Reading the interface between a nanobody and bovine lymphotoxin-alpha

The surface covered by this nanobody lay on the THD domain of lymphotoxin-alpha from Bos taurus. Part of it was a stretch of strands carrying leucine, valine and phenylalanine side chains, along with a glutamate and an aspartate. The rest was mostly a loop displaying a glutamine, a tyrosine, a proline and a phenylalanine in a row.

The target sequence: PAAHLVGDPSTQDSLRWRANTDRAFLRHGFSLSNNSLLVPTSGLYFVYSQVVFSGRGCFPRATPTPLYLAHEVQLFSPQYPFHVPLLSAQKSVCPGPQGPWVRSVYQGAVFLLTRGDQLSTHTDGISHLLLSPSSVFFGAFAL

The starting nanobody, a VHH of 115 residues: QLQLVESGGGLVQAGGSMRLSCAASRNIVDYIMGWHRQAPGKQRELVAKIYKDRTGYADSVKGRFTISRDNTKNTVYLQMNSLKVEDTAVYYCAAETIPFREEYWGQGTQVTVSS

Computed backbone of the complex, before any changes:
Amino acid sequence: PAAHLVGDPSTQDSLRWRANTDRAFLRHGFSLSNNSLLVPTSGLYFVYSQVVFSGRGCFPRATPTPLYLAHEVQLFSPQYPFHVPLLSAQKSVCPGPQGPWVRSVYQGAVFLLTRGDQLSTHTDGISHLLLSPSSVFFGAFAL
Amino acid sequence: QLQLVESGGGLVQAGGSMRLSCAASRNIVDYIMGWHRQAPGKQRELVAKIYKDRTGYADSVKGRFTISRDNTKNTVYLQMNSLKVEDTAVYYCAAETIPFREEYWGQGTQVTVSS
């Protein structure tokens, strides 16, 4: 089983994953439902995601603290009463440099998954995403 | 091997409070830790789980029980308030790894709630 999803550029307040383009696919039983990948068979999987954030610069804000950007891949399994963070990363920008900025986050690792598990993402900094198929993607494949 | 030892169980009157402890033989930062219980004649059931900053509870204990941990002491706690006779069970501490879901269990501690 394998899946590769890309971000939907038509949504402004959320990161929605798409499988219905020529830059994405679902194979061998993977499905996409409620913005989550549904794992079709139990086994070891490589799980990965990338997002790219950008901004025009760092300008005065009501709070002088850094802008914290985050992206996390989460597991929902019937055995757990919460979403389990599998991959988690953060970047900070501002209040330092004043020019345009870019920050990339790529994460990937191997996990034991069970049929019926769901993989999803959580992102802080949605308004800064560069929604391009080569920049914002989320997927998994069986080993 | 990770070893887990429960303590703090015993007899308590209904409406009372009790705190269970689970001492781990190794650092527990990266484990999903939890409490389960088994009443006489019943299947073992989840009570609470904790992983990093996330917690979750069985519906039967929400609002009454609190799971917490102290990573410097490699210890997980279950604070049980407003205890009911139905809470009488052997309570087990459990740990589970990510990514490969290896499980470790303690031997259990008896909690008895009298009316």

Residues are numbered sequentially along each chain, without an antibody numbering scheme. Every structure and effect described here came from computational prediction, and none was measured. Each candidate was made from the best design so far, called the reference, and was compared with it. The starting nanobody was the first reference.

Candidate 1. The replacement Y51F removed the hydroxyl from a CDR2 tyrosine that rested against the target's F82, V84 and P85. The variant's predicted affinity was slightly lower than that of the reference, and it was set aside. The phenylalanine touched the same target residues, but contacts shifted elsewhere. The binder's R54 and F100 gained packing against the target's H83 and V110, respectively, while its I32 left V84, its L46 left P81, and its K49 lost a hydrogen bond to the backbone of Q79. The ring seemed sufficient for local packing, with the hydroxyl perhaps influencing how the binder sat.

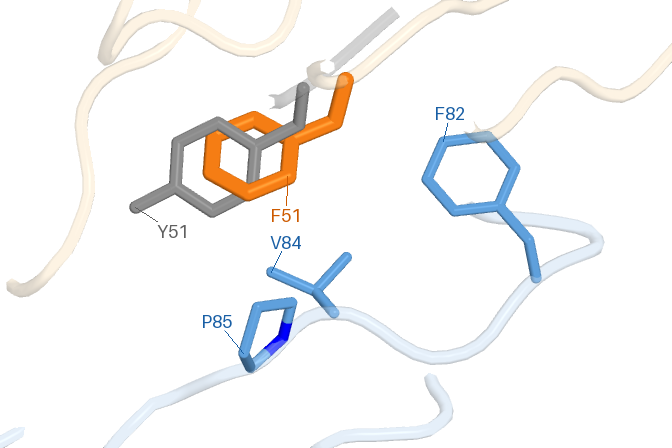
Y51F is shown with the old side chain in gray, the new one in orange, and the target's F82, V84 and P85 in blue. Here and below, any dashes link polar atoms that lie close in one sampled model; the description keeps to bonds found in a majority of the models.

Candidate 2. P99Y replaced a CDR3 proline that lay against the target's F111 and shared a backbone-to-backbone hydrogen bond with its L112. Were the binder to take on P99Y, the predicted result would be a large loss of binding, so the proline stayed. The variant could not be placed reliably on the target, which left its contacts unknown. A bulky ring may have been hard to fit where the two backbones came so close.

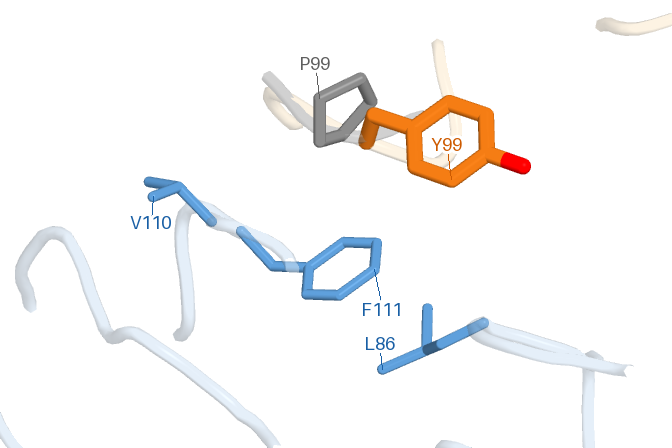
The binder's P99Y is shown beside the target's L86, V110 and F111.

Candidate 3. R54I put a branched hydrophobic side chain into CDR2. The original arginine formed a salt bridge with the target's E72, hydrogen-bonded to the backbone of H83 and leaned on F82 and P85. The sequence containing R54I was predicted to bind more loosely and was dropped. No dependable arrangement of the complex emerged. Isoleucine could supply neither of arginine's polar interactions, and its shape may have fitted too poorly to make up for them.

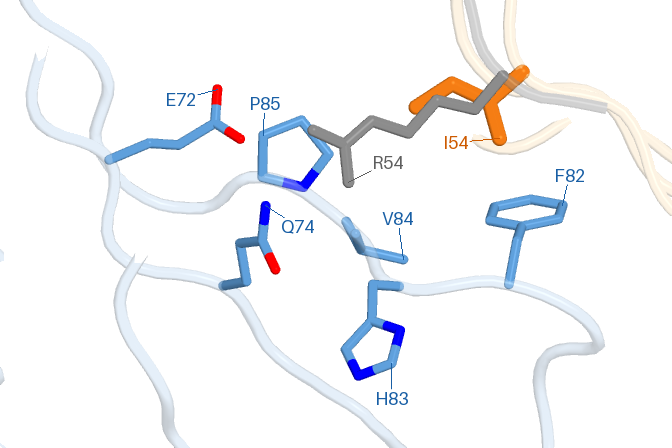
The binder's R54I is shown with target residues including E72, F82, H83 and P85.

Candidate 4. Y51W and R54F together changed two CDR2 residues that both touched the target's F82 and P85, with the tyrosine also reaching V84 and the arginine E72 and H83. Following these replacements, the modelled complex showed greatly impaired binding, and neither was kept. The binder's position was too uncertain to read contacts from. Two large rings might have crowded the same patch, although the effect could not be assigned to either one.

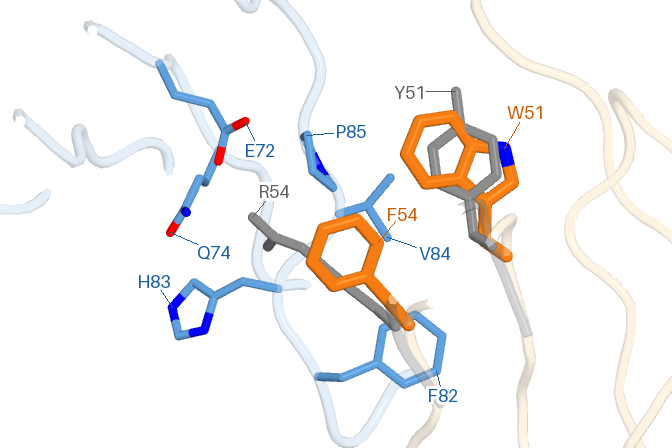
The binder's Y51W and R54F are shown near the target's E72, Q74 and F82 through P85.

Candidate 5. R101Y replaced a CDR3 arginine that made a salt bridge with the target's D117 and hydrogen bonds to Q79, T114 and the backbone of L112. When binding was computed for R101Y, the replacement hurt it badly, and the arginine was retained. The prediction offered no trustworthy placement of the variant. Arginine's positively charged tip can donate hydrogen bonds in several directions at once, and a neutral tyrosine probably could not serve the same set of partners.

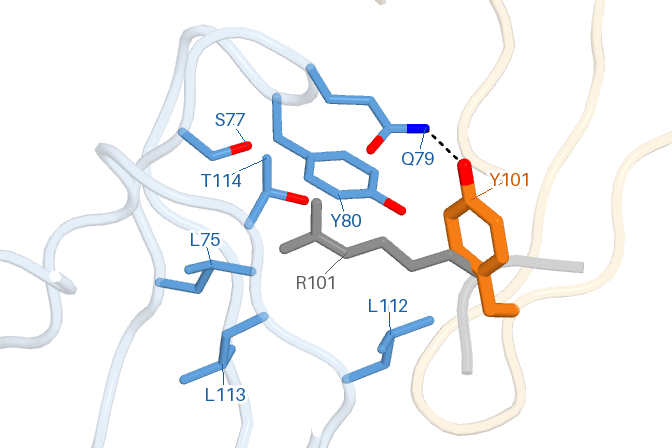
The binder's R101Y is shown among target residues including S77, Q79, Y80, L112 and T114.

Candidate 6. F100V shrank the CDR3 phenylalanine that sat against the target's L44. At a glance, the prediction was that F100V hurt binding, and the reference stood. The valine only grazed the target's L112. Elsewhere, the binder's K49 and R101 lost their hydrogen bonds to the target backbone at Q79 and L112, respectively, and its I98 came away from V84. Valine is short and branches right beside the backbone, so it may have unsettled the neighbouring stretch of CDR3.

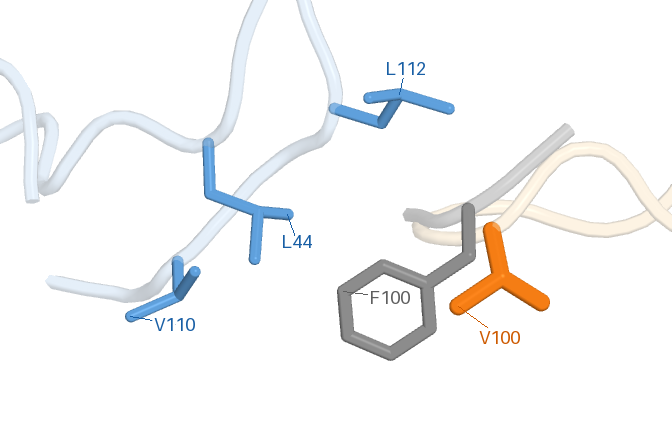
The binder's F100V is shown with the target's L44, V110 and L112.

Candidate 7. Y51I was paired with E96V. In CDR2, Y51 touched the target's F82, V84 and P85, while in CDR3, E96 both lay against the target's Y80 and hydrogen-bonded to it. This variant's expected affinity was far lower than that of the reference, and the pair was discarded. Its contacts could not be established. Losing the aromatic ring, the hydrogen bond or both could have been responsible.

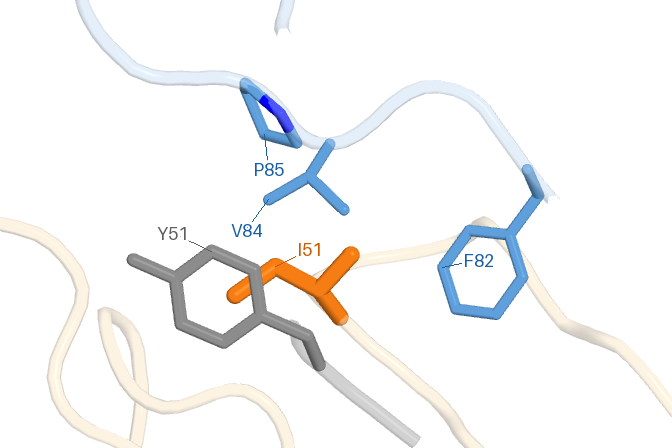
The binder's Y51I is shown against the target's F82, V84 and P85.

Candidate 8. V29I enlarged a CDR1 residue with no consistent target contact, and F100L changed the CDR3 ring that rested on the target's L44. For a binder taking on both, the predicted result was an improvement in binding, and this candidate became the reference. I29 still made no lasting contact, and L100 only brushed the target's L44 and L112. As with F100V, the binder's K49 lost its bond to Q79 and its I98 left V84, but this time R101 kept its bond to the target's L112 backbone. Leucine may have suited the loop better than valine did. Still, the contacts did not explain the gain, and neither replacement could be credited alone.

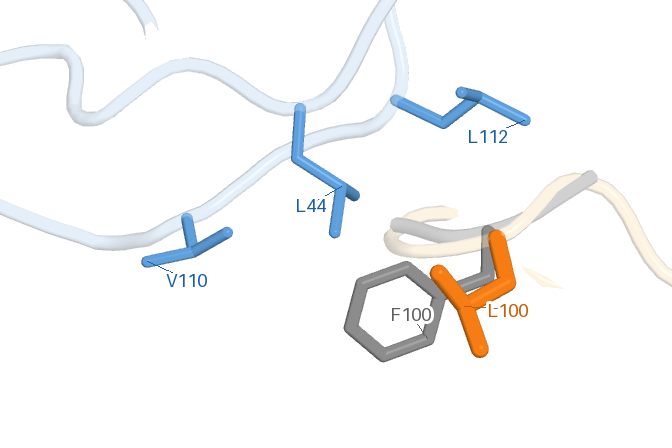
The binder's F100L is shown with the target's L44, V110 and L112.

Candidate 9. K49R and G56L added bulk at two CDR2 positions. The lysine lay along the target's Y80, P81 and F82, and the glycine made glancing contact with P81 and F82. The sequence containing both bound far more loosely in the prediction and went no further. No reliable structure of the complex resulted. There may have been too little room beside the target loop, or CDR2 may have needed glycine's backbone flexibility.

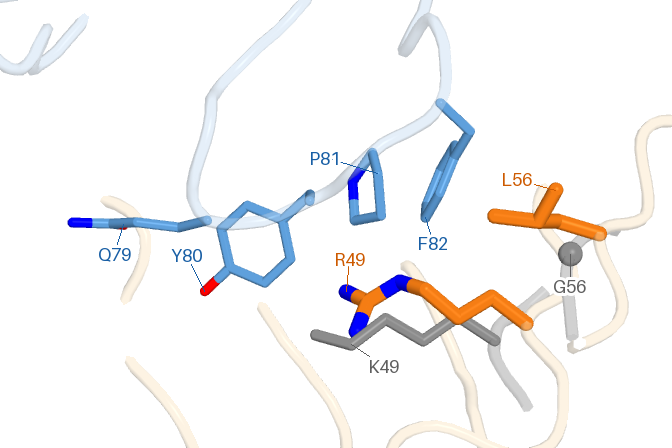
The binder's K49R and G56L are shown beside the target's Q79, Y80, P81 and F82.

Candidate 10. Y51F returned, now with R54L. Both original CDR2 residues met the target's F82 and P85, with Y51 also touching V84 and R54 bonding to E72 and the H83 backbone. Following the two replacements, the complex showed about the same predicted binding, so the reference was unchanged. F51 preserved the tyrosine's packing, and L54 stayed against F82 and P85 without the polar bonds. The salt bridge therefore seemed dispensable in this combination, perhaps because leucine covered the hydrophobic patch well enough.

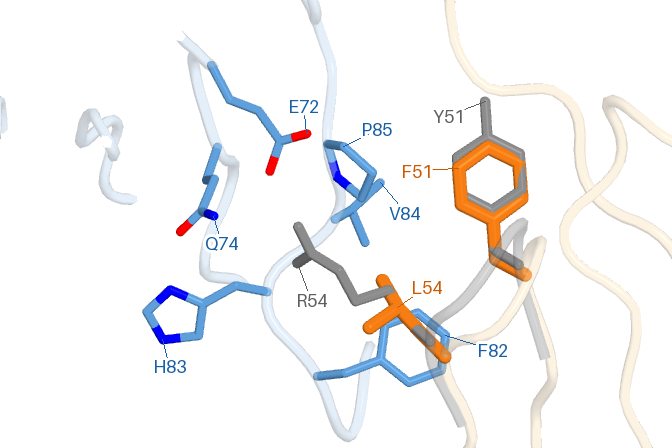
The binder's Y51F and R54L are shown near the target's E72, Q74 and F82 through P85.

Candidate 11. R54T put a small polar residue in place of the CDR2 arginine that reached the target's E72, F82, H83 and P85. Binding was modelled for R54T, which hurt it severely, and the replacement was rejected. Threonine held on to F82 alone. The binder's K49 also left the target's P81 and its Y51 left F82, while its R101 traded the L112 backbone bond for hydrogen bonds to S77 and Y80 and packing on Y80. With neither arginine's reach nor leucine's hydrophobic surface, threonine may have let the whole interface shift.

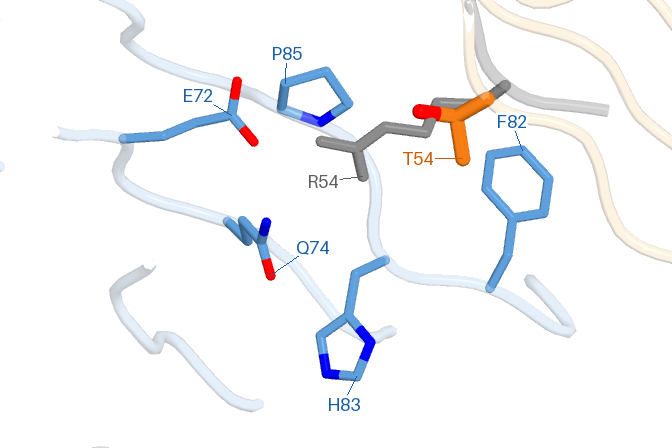
The binder's R54T is shown with the target's E72, Q74, F82, H83 and P85.

Candidate 12. P99E changed the CDR3 proline, whose contact in the current reference was its backbone hydrogen bond with the target's L112. In brief, P99E seemed to help predicted binding slightly, and it was carried into the reference. Glutamate kept the backbone bond and added packing against the target's F111, a contact that proline had made in the starting design. Its slender, flexible side chain may have fitted where tyrosine's ring could not. No salt bridge appeared, so there was no clear role for the charge.

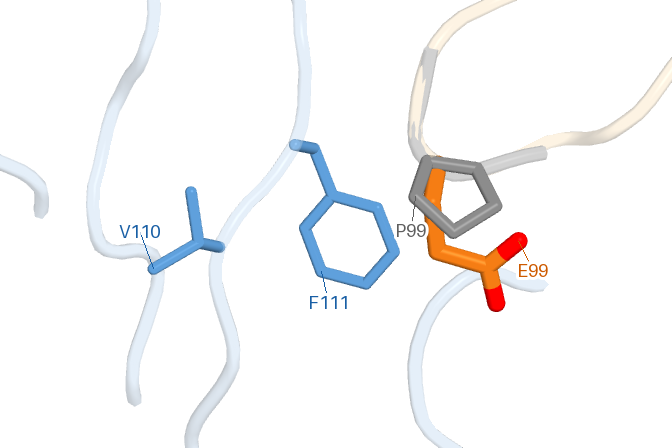
The binder's P99E is shown beside the target's V110 and F111.

Candidate 13. T55S removed a methyl group from a CDR2 residue that only skimmed the target's F82. Compared with the reference, the variant appeared to have slightly higher computed affinity, and it became the new reference. Serine touched F82 just as lightly, so the contacts offered no explanation for the small gain.

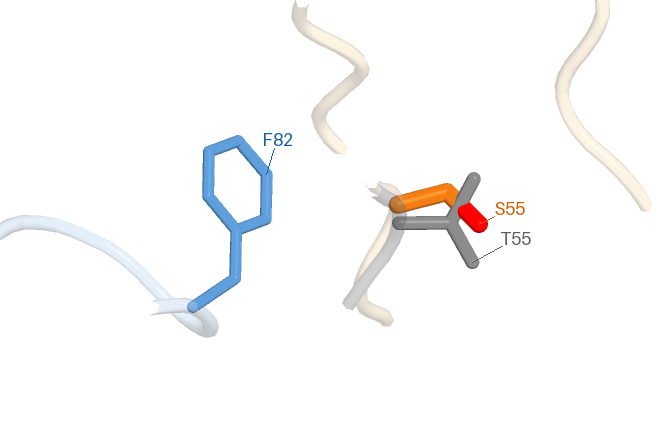
The binder's T55S is shown next to the target's F82.

Candidate 14. R54V shortened the CDR2 arginine, which still bonded to the target's E72 and H83 backbone and rested on F82 and P85. Had the binder adopted R54V, the expected result would have been a slight loss of binding, so the arginine remained. Valine kept only the F82 contact, while the binder's R101 gained packing against the target's Q79. Valine resembles threonine in shape, and its milder penalty might reflect a preference for nonpolar surface here. Isoleucine had cost more despite also being nonpolar, however, and the three were tried in different references, which made any simple rule doubtful.

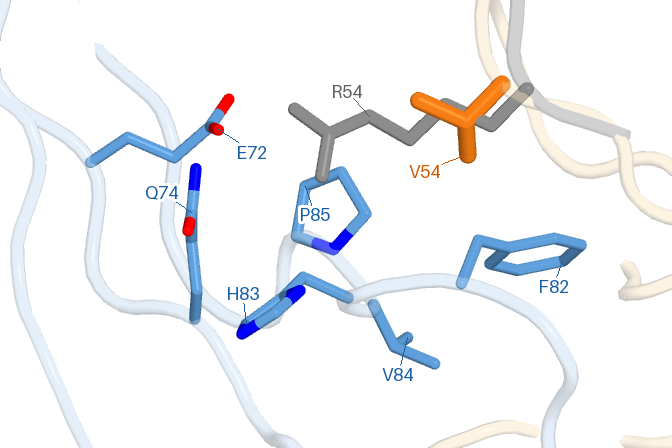
The binder's R54V is shown with target residues including E72, F82, H83 and P85.

Candidate 15. I50W introduced a much larger side chain at a CDR2 position in faint contact with the target's F82. The sequence containing I50W was predicted to bind about as tightly as the reference and was not adopted. Tryptophan also did no more than brush F82, suggesting that its extra bulk lay away from the interface.

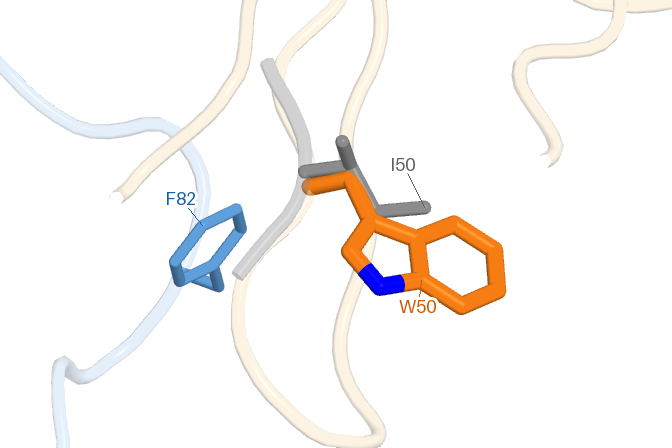
The binder's I50W is shown next to the target's F82.

The best design overall was candidate 13, which carried V29I, T55S, P99E and F100L. Its predicted binding was far better than that of the starting nanobody, and its interface was modelled with moderate confidence.

The final sequence: QLQLVESGGGLVQAGGSMRLSCAASRNIIDYIMGWHRQAPGKQRELVAKIYKDRSGYADSVKGRFTISRDNTKNTVYLQMNSLKVEDTAVYYCAAETIELREEYWGQGTQVTVSS

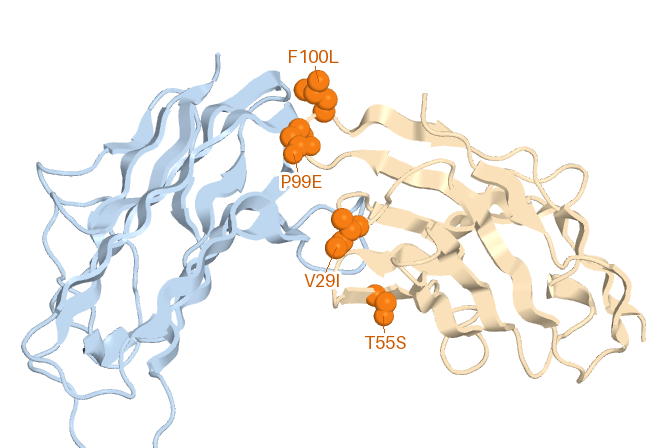
The whole final complex is shown with the target in pale blue, the binder in pale orange and the side chains that differ from the start as orange spheres.

Taken together, the predictions favored a binder that covered the target's hydrophobic surface while keeping a few well-placed polar bonds. On the target stretch from Y80 to P85, the packing came from the binder's I32, L46, K49, Y51 and R54, with E96 hydrogen-bonding to Y80. Tyrosine was preferred at binder position 51, with phenylalanine close behind. Nothing surpassed arginine at position 54, where it combined packing with a salt bridge to the target's E72, although leucine alongside Y51F did about as well.

Along the target's F111 and L112, the predictions favored a CDR3 with hydrophobic I98, glutamate or proline at position 99 to preserve the backbone pairing, and R101 to engage the target's Q79, L112, T114 and D117. Leucine was favored at binder position 100 in the company of V29I, and serine slightly at position 55, though none of these three made much contact.

The binder replacements that the predictions argued against were tyrosine at 99 or 101, valine at 100, and side chains that branch beside the backbone at 54, above all threonine. They also strongly disfavored the pairs Y51W with R54F, Y51I with E96V, and K49R with G56L, without revealing which member of each pair mattered more.